Editing a nanobody against a ribonuclease P protein

The starting design was a 121-residue nanobody set against the ribonuclease P protein component from unclassified Gammaproteobacteria. All structures and outcomes described here are computed predictions, plausible but not checked by experiment. Residues are numbered sequentially along each chain, not by an antibody scheme.

Target sequence: MGKELTLSKNLRRKKLTKEMFGWSVFSVTSEVSVFFNTNNDNKNSILVSIPKKAVKEAHKRNLLRRKTKEVFRLNAKREKTIDYLVRFNKFAEGFEGSLEDFFKNV

Starting design: QVQLVESGGGLVQAGGSLRLSCAASGYTDSINSMGWFRQAPGKEREGVAAMGLYPGYTLYADSVKGRFTISRDKGKNTVYLQMDSLKPEDTATYYCAAIEVTPGFDAIIHWGQGTQVTVSS

Backbone model:
């Protein structure tokens, strides 16, 4: 499920849609939340959302994206067909273990 | 405007059980999920169990899977955490959390005041 895999149509759009408000949400830490929903695309997908107001520095946002996508790649179960949106409300360290546990148990 | 009140904490011997309750009041229409976090001294607050209110789901941390059960009262905005086979490692302050979703996908976490759980050996 690497980053070269296609996202669902909803996640490939740059604009988030109203129907995504009905997704399930789980906060893995106080800084990091995962919105998720089953899809019909026969594969998992991920989008990482880090607003500039949450993390101003681009290199820090890129670091969080890389860490998050690597945890997803290593831990999301291949038999699942789930779209994930991982949202940061501020810069976070030490979230990888909690996120790994989330992917293993969803 | 969301208020969360936890109860049910206490001191228990290892192998024992406790049941935590969390009652949500106030404006709860935008609450998407509720759950439990815990924080032990010197550690960061970690998720323990969560349930979706719509659509429904349940999730557990690996460390509590098979021992803890989250549930809710339909028609009351109350969630419970049944904690069985308690271990000293479960000692922590347990916080109820309710997750509000706003436009723009901000997840606003509302916290309870916490209830202490102490598991003696």

The binder lay along the target strand running from S24 to T29. Binder N32 and S33 in CDR1 and Y57 in CDR2 hydrogen-bonded to the backbone of target V25, while binder A50 and L59 covered target F26. In CDR3, F105 rested among target L16, M20, F21 and L85, and neighbouring D106 formed salt bridges with target K53 and R87.

Once A107V was made in CDR3, the predicted interaction with the target strengthened. The alanine had only grazed target V25, S33 and F35, whereas valine sat against target S33 and F35. Binder F105 also gained packing against target R87. The larger, branched side chain probably filled space that alanine left open. This candidate became the baseline, the design on which further edits were made.

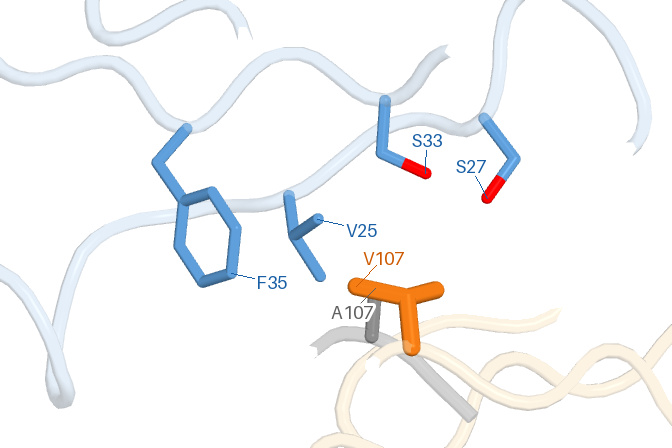
A107V beside target V25, S27, S33 and F35, with the old side chain in gray, the new one in orange and target residues in blue. Each close-up shows one of several predicted models, with close polar atoms joined by dashes; the text goes by what most predictions agree on, which may be fewer bonds.

Of the baseline and the P55N+F105L candidate, the better predicted binder was the baseline. In CDR2, asparagine replaced the proline's glancing contacts with a hydrogen bond to target S24. Leucine at 105 kept target L16, M20 and F35 and the backbone hydrogen bond to R87, but lost the ring's packing against F21, L85 and R87. Binder Y57 also lost its packing with target V25, as did binder V101 with target F21. These losses may have outweighed the new bond.

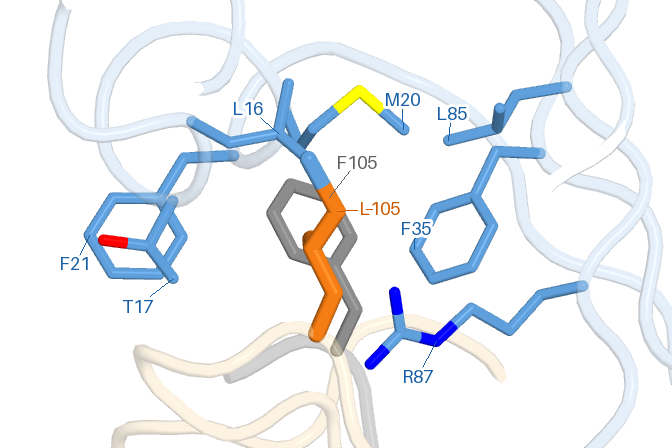
F105L with target L16, T17, M20, F21, F35, L85 and R87.

Next came S33G+P103Y, which was predicted to worsen binding sharply. Binder S33 had bonded to the backbone of target V25, and P103 in CDR3 had just brushed target F21. The candidate could not be placed reliably, so there were no new contacts to read. Losing the serine hydroxyl, or trading a rigid proline for a bulky ring, could each have been responsible.

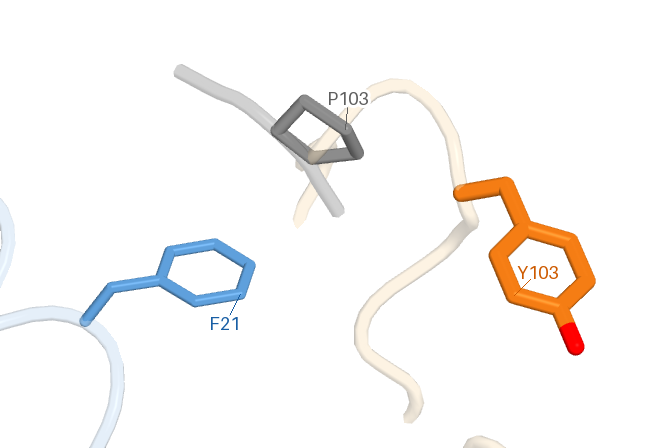
P103Y near target F21, with the candidate laid onto the baseline's pose.

With Y57W+I109W in place, the modelled interaction was severely undermined. Binder Y57 had lain against target S24, V25 and F36 and bonded to the V25 backbone, while I109 in CDR3 had met target S27 and S30. No dependable arrangement emerged for the candidate. Tryptophan may have been too large at either site.

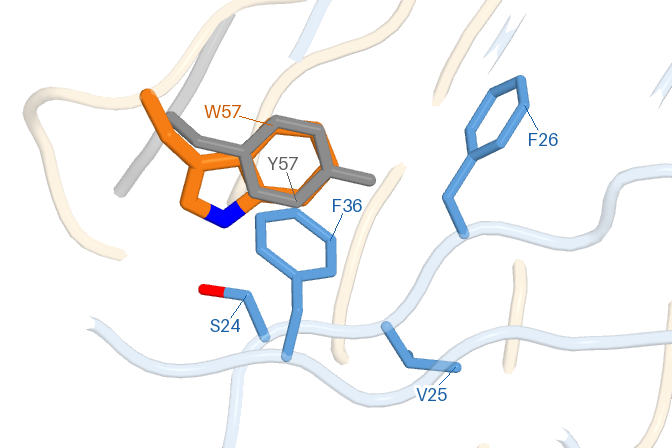
Y57W overlaid on the baseline's pose, with target S24, V25, F26 and F36.

Between the baseline and V107D+I109V, the prediction favored the baseline by a wide margin. Binder V107 had leaned on target S33 and F35, and binder I109 on target S27 and S30, but where their replacements sat was uncertain. Burying a carboxylate beside a phenylalanine is usually costly, which made the aspartate the likelier cause, although shortening residue 109 could have contributed.

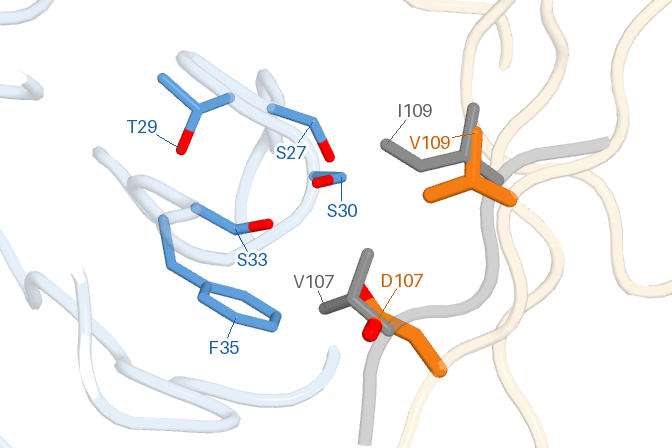
V107D+I109V overlaid on the baseline's pose, with target S27, T29, S30, S33 and F35.

The next candidate, Y54R+I109Q, was predicted to improve binding. Glutamine kept the isoleucine's contacts with target S27 and S30 and added hydrogen bonds to S27 and the T29 backbone. An amide plausibly suits this small polar patch better than a hydrocarbon does. In CDR2, Y54 had only skimmed target G22, and arginine found no lasting partner. The contacts pointed to glutamine without isolating its effect, and both edits entered the baseline.

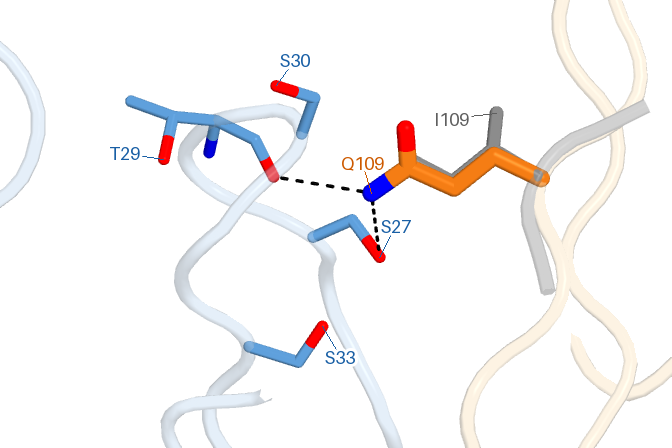
I109Q with target S27, T29, S30 and S33.

Once F105G+D106E was made, the predicted interaction weakened greatly, and the binder's position became uncertain. Glycine removed the ring that had covered target L16, M20, F21 and F35, and probably loosened CDR3. Glutamate kept the charge that had paired binder D106 with target K53, but on a longer arm. The missing ring seemed the more drastic change, though the two were not separated.

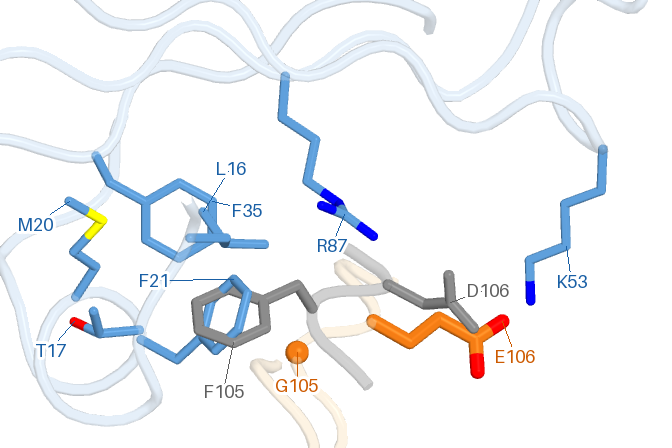
F105G+D106E with target L16, T17, M20, F21, F35, K53 and R87.

Of the baseline and P55N alone, the baseline was the better predicted binder. Proline had been resting against target W23 and S24. Asparagine exchanged that for a hydrogen bond to S24, and binder Y57 again lost its packing against target V25. In this version of CDR2, proline may have helped hold the tyrosine in place. P55N could therefore have accounted for the earlier P55N+F105L result.

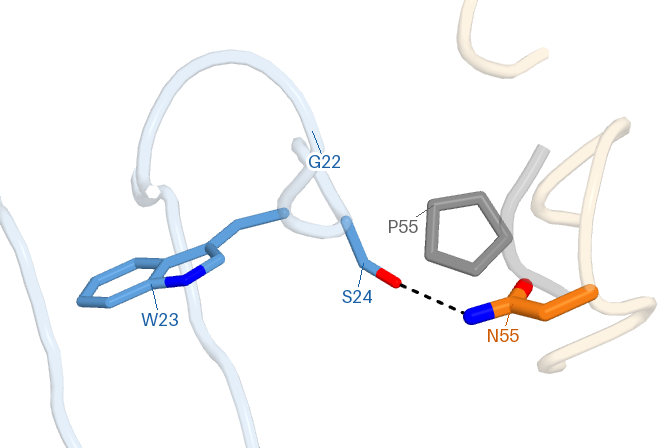
P55N with target G22, W23 and S24.

Then came A50L+V101I, which made computed binding much worse. A50 in CDR2 had sat against target F26, and V101 in CDR3 among target F21, V25 and F35. The candidate gave no trustworthy complex. Both edits added bulk while staying hydrophobic, suggesting that at least one site was already full.

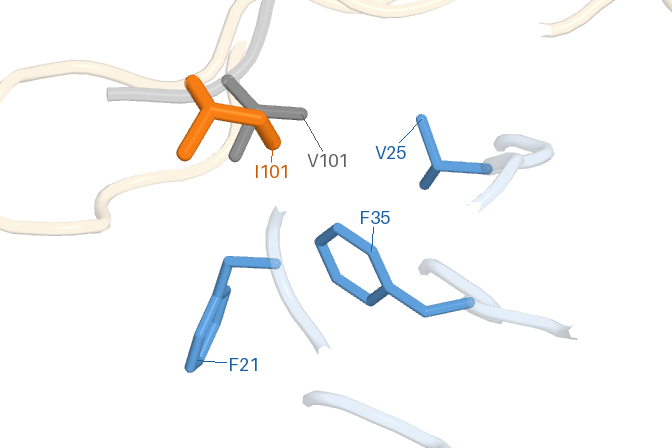
V101I with target F21, V25 and F35.

After Y57Q was made, the modelled interaction was weaker. Glutamine still touched target F36, bonded to T38 and made a backbone hydrogen bond to S24, but it lost the tyrosine's hold on V25. The binder shifted, gaining contacts through its N32, F37 and D62. Meanwhile binder P55 parted from target S24, binder V101 from target V25, and binder G104 lost its backbone bond to target R87. The aromatic ring apparently helped set how the whole nanobody sat.

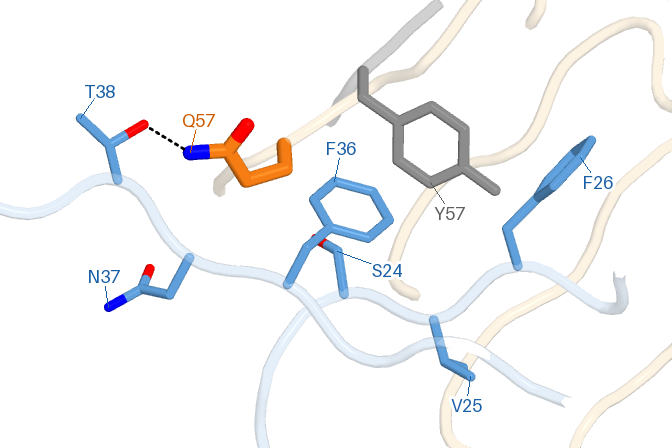
Y57Q with target S24, V25, F26, F36, N37 and T38.

Between the baseline and G52S+F105E, the prediction favored the candidate. G52 in CDR2 had made no consistent contact, whereas serine reached target S24 and F26 and bonded to the V25 backbone. Binder Y57 gave up its own bond there and moved from target S24 to F26, while binder S33 and F37 gained packing against target V25 and S27, respectively. Glutamate at 105 left target L16, M20 and F35, kept F21 and the backbone bond to R87, and lay against positively charged K18. The serine's gains may have outweighed the lost hydrophobic cover, but neither edit was tested alone. Both were carried forward.

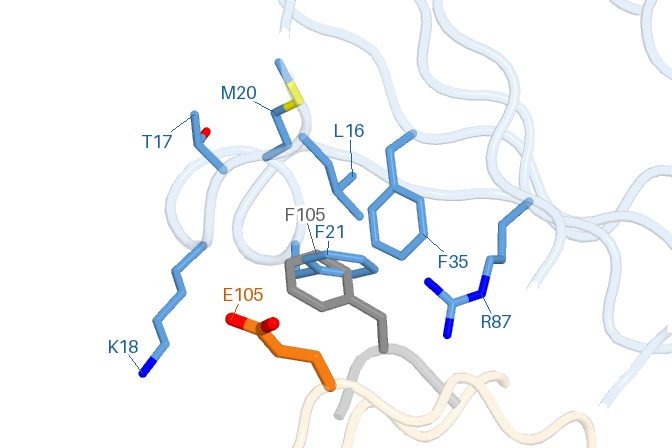
F105E with target L16, T17, K18, M20, F21, F35 and R87.

S33F+S52M followed, and was predicted to worsen binding greatly. Both binder serines had bonded to the backbone of target V25 and fitted closely against that strand. The candidate had no reliable placement. Its large side chains lacked hydroxyls and probably crowded a narrow part of the interface.

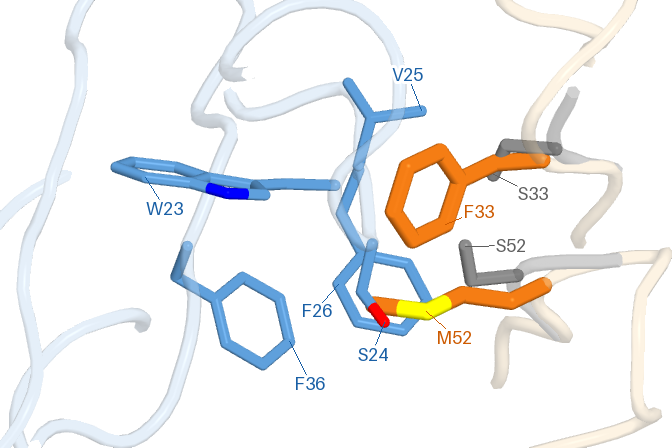
S33F+S52M overlaid on the baseline's pose, with target W23, S24, V25, F26 and F36.

Once P55N+E105L was made, the predicted interaction strengthened. Leucine gave up target K18 but recovered L16, M20 and F35, keeping F21 and the backbone bond to R87. Residue 55 made only faint contact before and after. Binder N32 gained packing against target S24 and bonds to the W23 and V25 backbone. In exchange, binder S33 lost its packing with target V25, and binder S52 lost its contact with target S24 and its bond to V25. Since P55N alone had been unfavorable, restored hydrophobic cover was the likelier explanation, although asparagine may have behaved differently with serine at 52. Both edits joined the baseline.

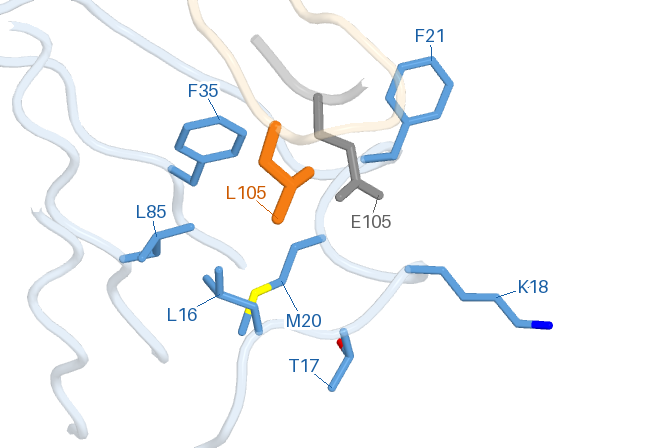
E105L with target L16, T17, K18, M20, F21, F35 and L85.

Of the baseline and M51F, neither was clearly the better predicted binder. Methionine and phenylalanine at this CDR2 position both only grazed target F26, so the ring seemed to add little. Binder I99 lost its contact with target V25 at no evident cost. The baseline kept methionine.

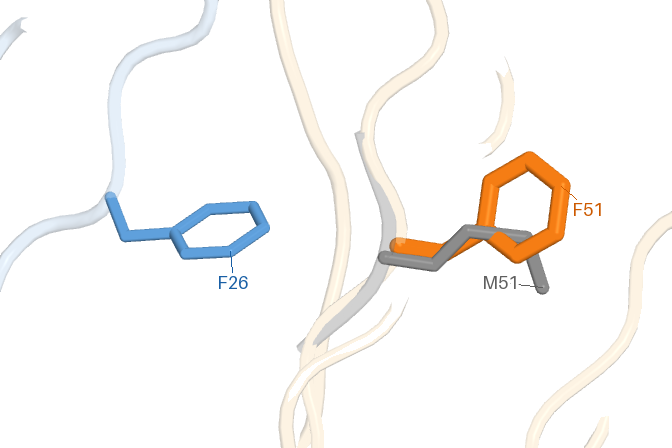
M51F near target F26.

Next was I99W+L105H, which lowered predicted binding steeply. In CDR3, tryptophan traded the isoleucine's contact with target V25 for F26 and S27, including a hydrogen bond to S27. Histidine kept only target F21, losing L16, M20, F35 and the backbone bond to R87. Binder S52 and L59 lost target F26 and V106, respectively, and binder R54 moved its bond from the backbone of target F21 to that of G22. Extra bulk at 99, a poorer fit at 105, or both may have unsettled the interface.

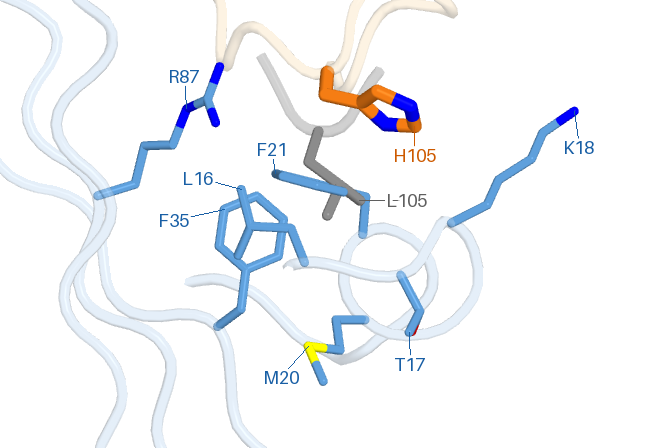
L105H with target L16, T17, K18, M20, F21, F35 and R87.

With R54N+Q109R in place, the modelled interaction was badly undermined. Residue 54 switched its hydrogen bond from the backbone of target F21 to that of G22, while arginine at 109 reproduced the glutamine's contacts with target S27, T29 and S30. Binder D62 came close to the like-charged target D101. These modest changes did not explain so large a drop.

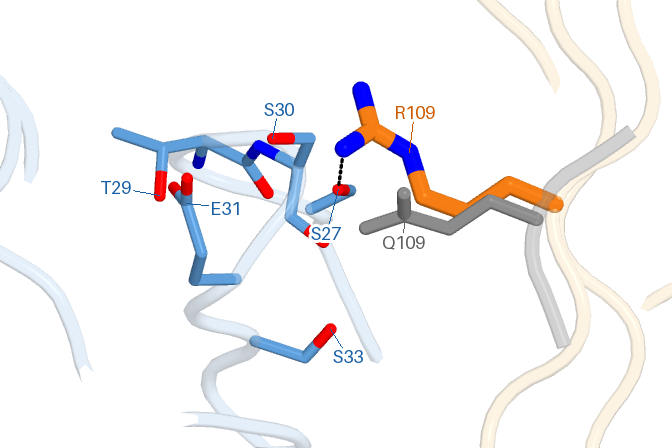
Q109R with target S27, T29, S30, E31 and S33.

The best design overall carried G52S+Y54R+P55N+F105L+A107V+I109Q. It was predicted to bind far better than the starting design, and its interface was modelled with confidence.

Final design: QVQLVESGGGLVQAGGSLRLSCAASGYTDSINSMGWFRQAPGKEREGVAAMSLRNGYTLYADSVKGRFTISRDKGKNTVYLQMDSLKPEDTATYYCAAIEVTPGLDVIQHWGQGTQVTVSS

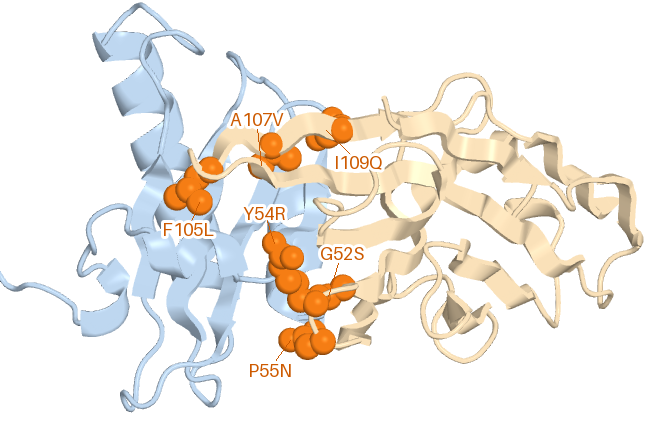
The whole final complex, with the target in pale blue, the binder in pale orange and side chains that differ from the start as orange spheres.

Against this target, the predictions favored a binder that fits closely along the S24 to T29 strand. Small polar residues at binder positions 32, 33 and 52 supplied hydrogen bonds there, while binder A50, Y57 and L59 covered target F26. Tyrosine was preferred to glutamine at 57. Binder Q109 matched the polar patch of target S27, T29 and S30, and binder R54 reached the backbone of target F21, though these two were only introduced and replaced together.

In CDR3, the predictions favored moderately sized hydrophobic residues: I99 and V101 over target V25, and valine rather than alanine at 107 against target F35. Leucine or phenylalanine at 105 covered target L16, M20, F21 and F35, although glutamate was tolerated alongside G52S. Aspartate at 106 paired with target K53 and R87. The changes to avoid, all inferred from paired edits, were added bulk at binder 33, 50, 52, 57, 99, 101 or 103, glycine at 33 or 105, histidine at 105, aspartate at 107, and tryptophan or arginine at 109.